# Shaping a minibinder for a galactitol-specific enzyme IIB

The surface to look at is a largely hydrophobic patch, formed by a short helical stretch and its neighboring strand and loops. It belongs to the IIB component of a bacterial galactitol-specific phosphotransferase, and a 65-residue minibinder covers it. Every structure and binding effect here is computed, and nothing has been measured.

Target sequence: MKTYKILVSCGSGIATSTVIANRVKKLCEDNEIDVSIKQVKIVEVEKLAPDYDLIVSSTRVPNTVKTPSIFAISYLTGVNQEATDKEVVSKLKHIVEK

Starting binder: SSFREREFELVYRRGKRILRKARRGEPWSKYEAAAVVKDFAWNPADNPKGMKLVEELIAAIRAAQ

The binder's second helix, from Tyr31 to Trp42, lies along the target's Val79, Thr77, Ile73, Phe71 and Arg60. Its third helix meets the target's Ile14, Leu76 and Thr77. Each round makes swaps in the binder and compares the result with the parent, the best design so far.

## 1. K30E+E55M

We begin with the binder's Lys30, which grazes the target's Val79, and Glu55, which rests on the target's Ile14. With K30E+E55M, predicted binding is reduced.

Glu30 still grazes Val79, while Met55 only brushes the target's Ser12 and Thr16. The binder's Ala41 gains a backbone hydrogen bond to target Thr59 and its Met51 meets Ser12, but its Arg62 loses a hydrogen bond to target Leu76. The third helix may sit less well, though either swap could be responsible.

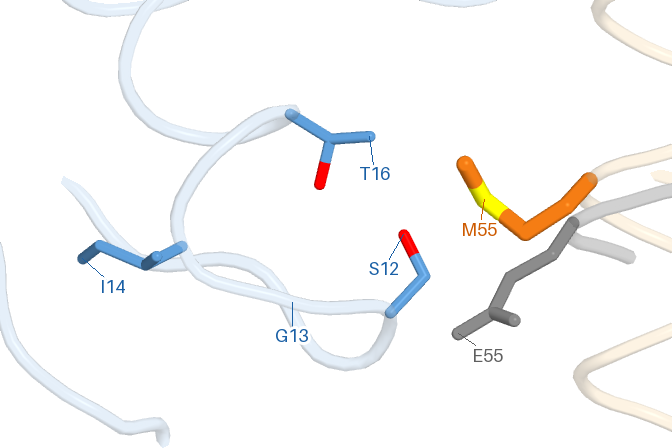
E55M is shown near Ser12, Gly13, Ile14 and Thr16, with the old side chain gray, the new one orange and target residues blue. Here and below, any dashes link polar atoms that lie close in one sampled model; only those that persist from model to model count as bonds in the text.

## 2. A41V+I58Y

The binder's Ala41 nestles against the target's Phe71 and Ile73, and forms a backbone-to-backbone hydrogen bond with its Arg60. Binder Ile58 leans on target Leu76. The calculation strongly disfavors A41V+I58Y.

No reliable complex emerges, so we have no new contacts to read. Both side chains grow, and crowding at either site could push the binder away.

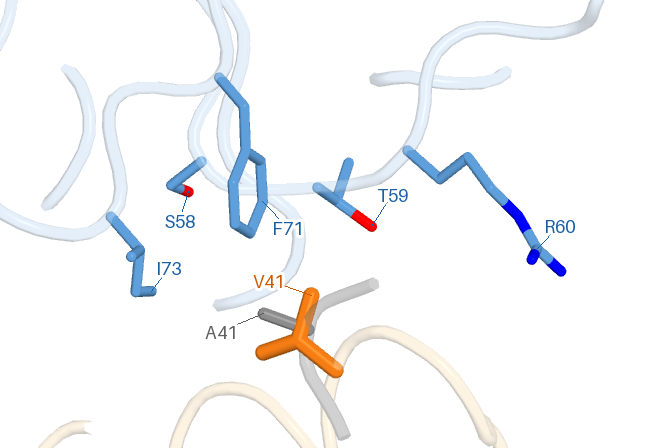
A41V is shown with target Ser58, Thr59, Arg60, Phe71 and Ile73.

## 3. A59V

Now take Ala59, a third-helix residue with no lasting target contact. After A59V, predicted binding is essentially unchanged.

Valine also stays clear of the target, which probably explains why it is tolerated. Binder Ala41 picks up a backbone hydrogen bond to target Thr59, but the parent stays.

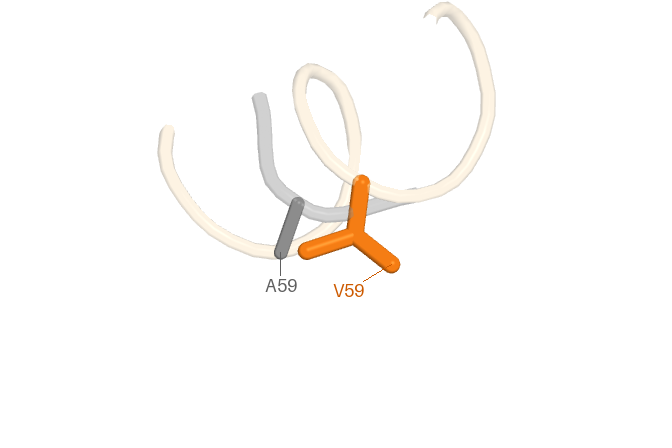
A59V is shown, with no target residue near enough to draw.

## 4. V37Y+A41T

Binder Val37 sits on the target's Ile73 and Thr77, a helical turn from Ala41 and its contacts with Arg60, Phe71 and Ile73. With V37Y+A41T, predicted affinity falls sharply.

The model cannot place this binder with confidence. An aromatic ring and a branched threonine may demand more room than this face offers, but we cannot separate their effects.

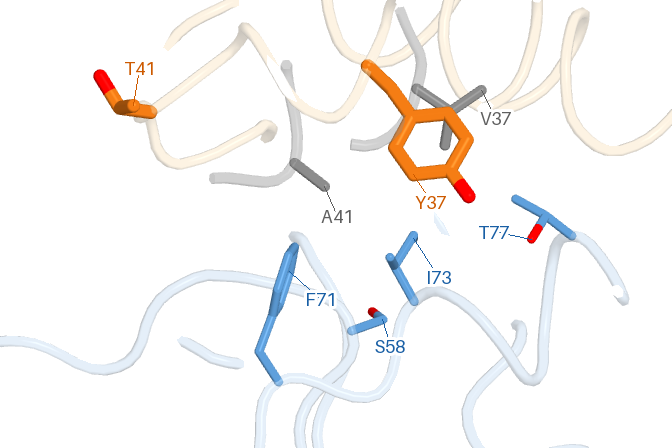
V37Y+A41T is laid onto the parent's pose, beside target Ser58, Phe71, Ile73 and Thr77.

## 5. V37L+I61M

Here Val37, on the target's Ile73 and Thr77, changes together with binder Ile61, which also touches Thr77. V37L+I61M is expected to reduce affinity greatly.

Again there is no trustworthy pose. Both swaps remain hydrophobic, so the likely issue is shape: longer side chains converging on Thr77 may not fit together.

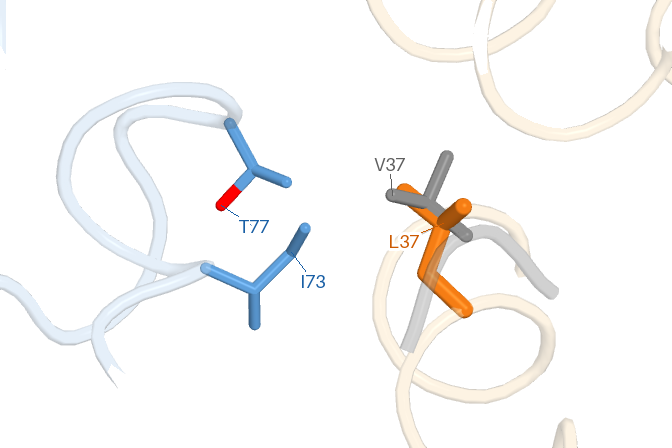
V37L is shown with target Ile73 and Thr77.

## 6. A34I

The binder's Ala34 lies against the target's Thr77 and Val79. When we make A34I, predicted binding is reduced.

Ile34 keeps Val79 but loses Thr77. Along the same helix, Tyr31 loses Val79, Val37 loses Thr77 and Ala41 loses Ile73. This swap stands alone, and it suggests that extra bulk here props the helix off the target.

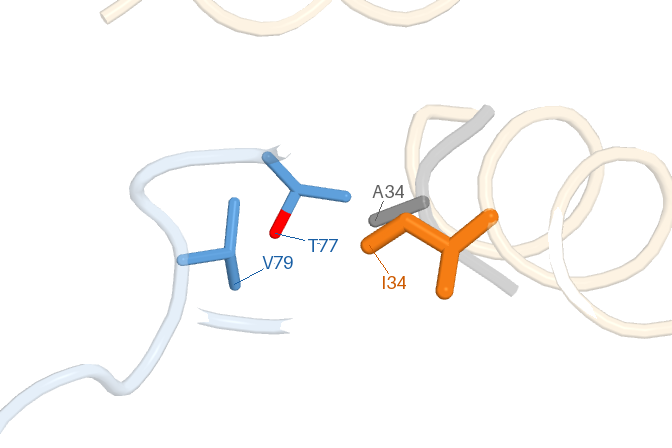
A34I is shown with target Thr77 and Val79.

## 7. I58L

Binder Ile58 contacts the target's Leu76, and I58L moves the branch in its side chain. Predicted affinity holds about level.

Leu58 reaches both Leu76 and Thr77. However, binder Ile61 loses Thr77, and binder Arg62 and Gln65 lose their hydrogen bonds to the backbone of Leu76 and Thr77, respectively. Gains and losses seem to cancel, and the parent stays.

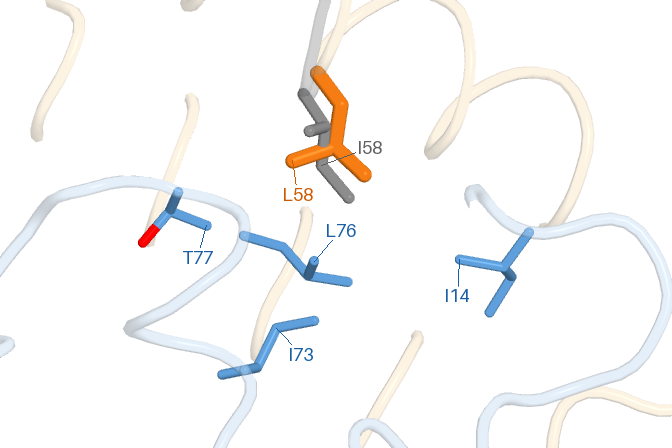
I58L is shown with target Ile14, Ile73, Leu76 and Thr77.

## 8. F3P+D39R

Neither Phe3, in the binder's first helix, nor Asp39, in its second, touches the target consistently. The calculation is about neutral on F3P+D39R.

Both new residues also stay off the target. Binder Trp42 gains a backbone-to-backbone hydrogen bond with target Arg60, and binder Pro44 meets target Thr59. These additions bring no clear predicted benefit, so the pair is not kept.

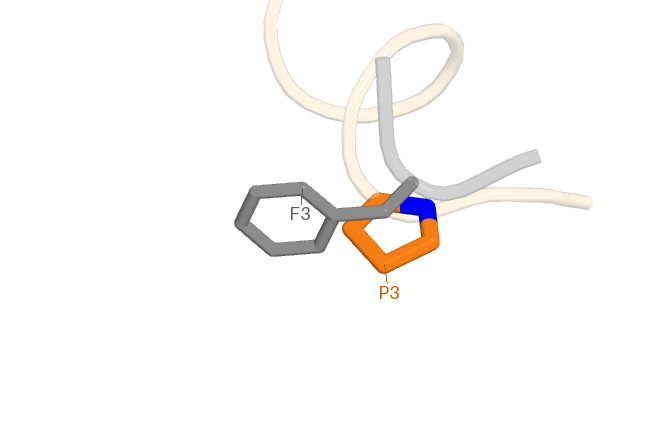
F3P is shown with the old binder laid onto the new pose and no target residue within drawing range.

## 9. K30F+E55V

We return to binder Lys30, at the edge of target Val79, and Glu55, on target Ile14. Under K30F+E55V, predicted affinity falls.

Phe30 only skims Val79. Val55 leaves Ile14 and just brushes the target's Gly13, while binder Gln65 loses its hydrogen bond to Thr77. As in round 1, a hydrophobic residue at 55 finds little to hold, though position 30 may share the blame.

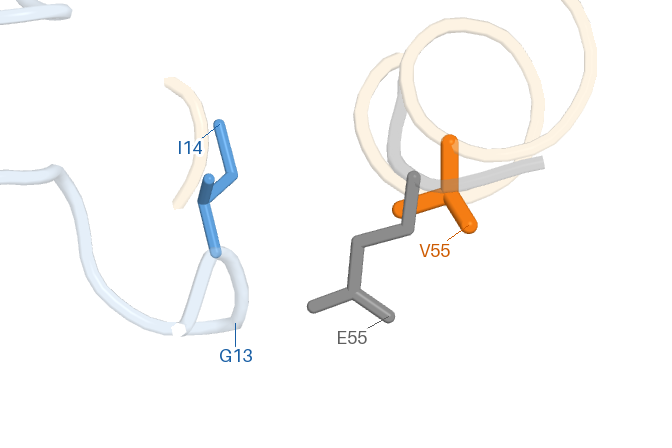
E55V is shown with target Gly13 and Ile14.

## 10. D39H+A45S

The binder's Asp39 and Ala45, the latter in the loop after the second helix, have no persistent target contacts. With D39H+A45S, predicted binding is improved.

His39 and Ser45 make none either, so contacts do not explain the result. Removing a charge or altering the loop's preferred shape might help indirectly. Both swaps enter the new parent.

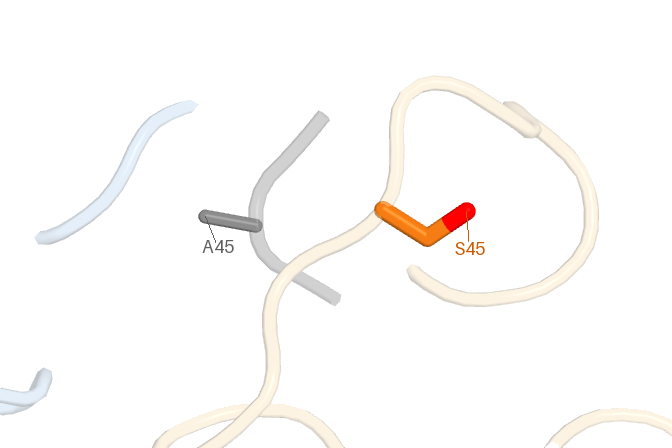
A45S is shown with the old binder laid onto the new pose and no target residue close enough to draw.

## 11. K30I+W42Y

Binder Lys30 lightly touches target Val79. Binder Trp42 covers the target's Arg60 and Phe71, with a backbone hydrogen bond to Arg60. K30I+W42Y is disfavored by the calculation.

The new residues keep the same partners, so the contacts give no clear cause. Tyrosine's smaller ring may cover them less fully. Then again, every pair that replaces Lys30 has reduced predicted binding.

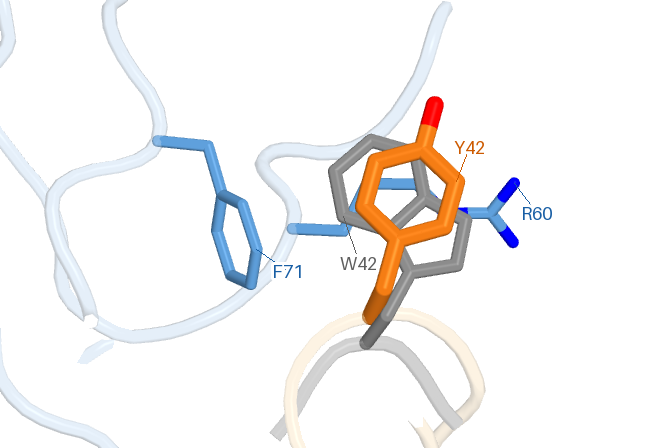
W42Y is shown with target Arg60 and Phe71.

## 12. A41E+E55L

Binder Ala41 still lies against the target's Arg60, Phe71 and Ile73, while Glu55 in this parent only grazes its Gly13 and Ile14. With A41E+E55L, predicted binding is greatly reduced.

The model finds no dependable docking. Glutamate brings bulk and charge into a close, largely hydrophobic contact. Valine, threonine and glutamate at 41 have all accompanied a lost pose, which points to size as the problem, although none was tested alone.

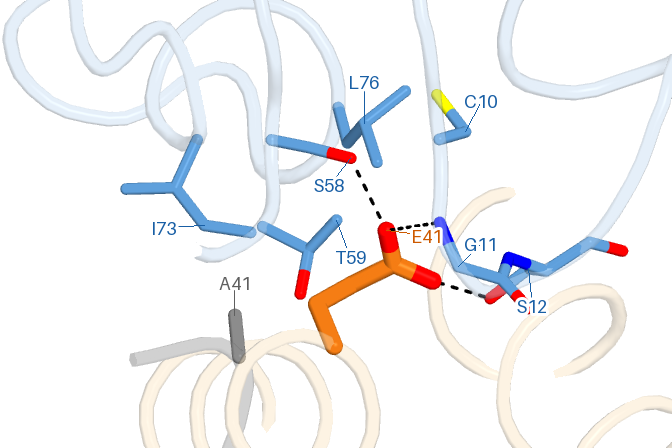
A41E is shown with target Cys10, Gly11, Ser12, Ser58, Thr59, Ile73 and Leu76.

## 13. E26R

Glu26 sits in a binder loop, without a regular target partner. E26R reverses its charge and leaves predicted binding much the same.

Arg26 finds no partner either, so charge here probably matters little. We keep the parent.

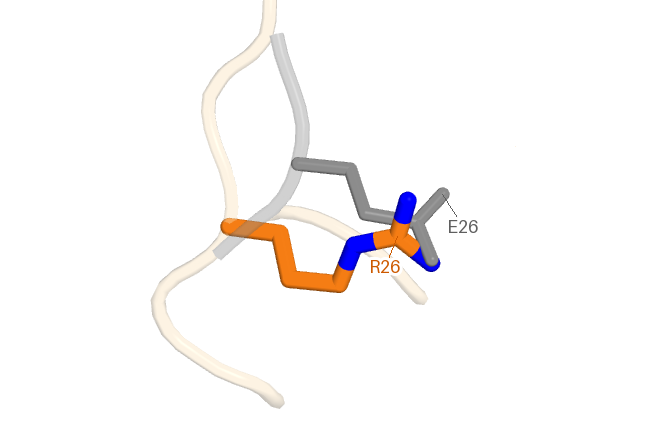
E26R is shown, with no target residue close enough to appear.

## 14. K38M

The binder's Lys38 lies across the target's Phe71 and Ile73. K38M is expected to reduce affinity.

Met38 retains Ile73 but loses Phe71. Lysine has a long hydrocarbon stem and a charged tip that can interact well with an aromatic ring. Methionine, despite being more hydrophobic, apparently cannot replace that combination.

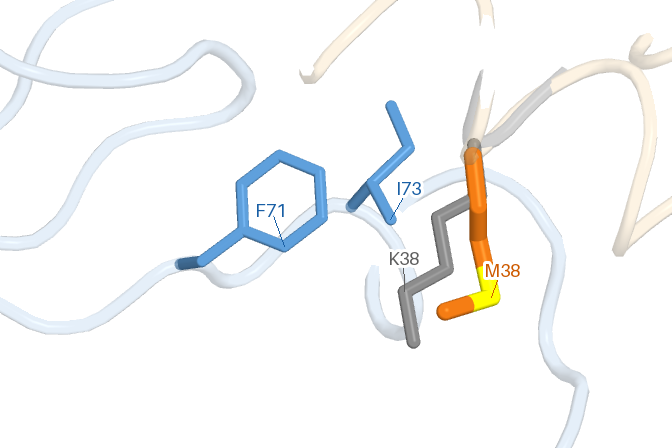
K38M is shown with target Phe71 and Ile73.

## 15. I61L

Binder Ile61, late in the third helix, rests on target Thr77. With I61L, predicted affinity rises.

Leu61 has the same partner, so no new contact explains the gain. Leucine may fit Thr77 more comfortably, and it generally suits a helix better than isoleucine does. The swap is carried forward.

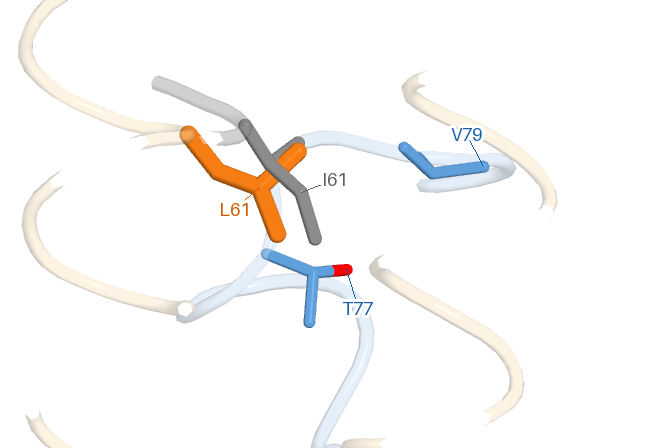
I61L is shown with target Thr77 and Val79.

## 16. S29D+P44F

Both positions lie in binder loops: Ser29 has no stable target contact, and Pro44 grazes the target's Arg60. S29D+P44F is favored by the calculation.

Neither new residue holds the target. Instead, binder Ala41 regains its backbone-to-backbone hydrogen bond with Arg60, and binder Ser45 settles on target Thr59, while Glu55 leaves Gly13. Replacing proline may let the loop adjust, and aspartate may cap the start of the second helix. The pair is kept, with the credit shared.

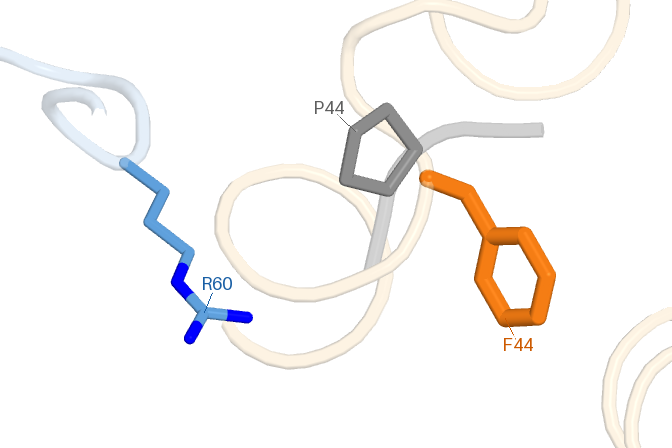
P44F is shown with target Arg60.

## The resulting design

The best design overall comes from round 16 and carries S29D+D39H+P44F+A45S+I61L. Its predicted binding is greatly improved over the start, and its interface is modelled with confidence.

Final binder: SSFREREFELVYRRGKRILRKARRGEPWDKYEAAAVVKHFAWNFSDNPKGMKLVEELIAALRAAQ

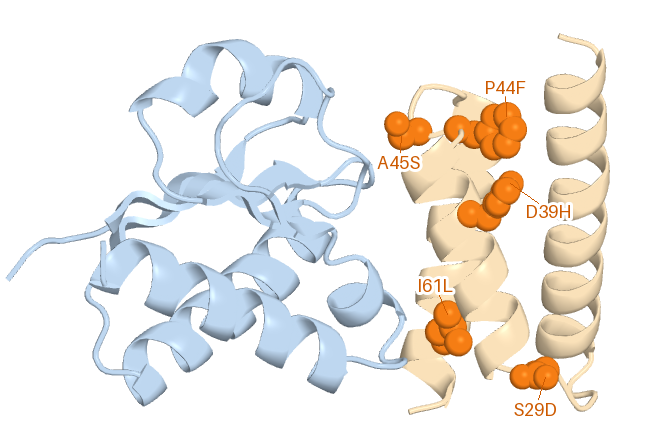
The whole final complex is shown with the target pale blue, the binder pale orange and the side chains that differ from the start as orange spheres.

## What this target wants from a binder

The predictions favor a second helix that lies close to the target. That means small alanines at binder positions 34 and 41, and a compact valine at 37 against the target's Ile73 and Thr77. Binder Tyr31 covers target Val79, Lys38 spans Phe71 and Ile73, and the broad ring of Trp42 covers Arg60 and Phe71. The backbone of Ala41 bonds to that of Arg60, with Ser45 nearby on target Thr59.

On the third helix, the calculation accepts isoleucine or leucine at 58, against target Leu76, and prefers leucine at 61, against Thr77. The starting contacts with target Ile14, and the hydrogen bonds from binder Arg62 and Gln65, are absent from the final interface and appear dispensable.

The predictions argue against isoleucine at 34 and methionine at 38. On evidence from paired swaps only, they also discourage enlarging 37 or 41, shrinking Trp42, and replacing Lys30 or Glu55. They favor preserving the close fit while refining the residues around it, where even swaps that never touch the target can raise predicted affinity.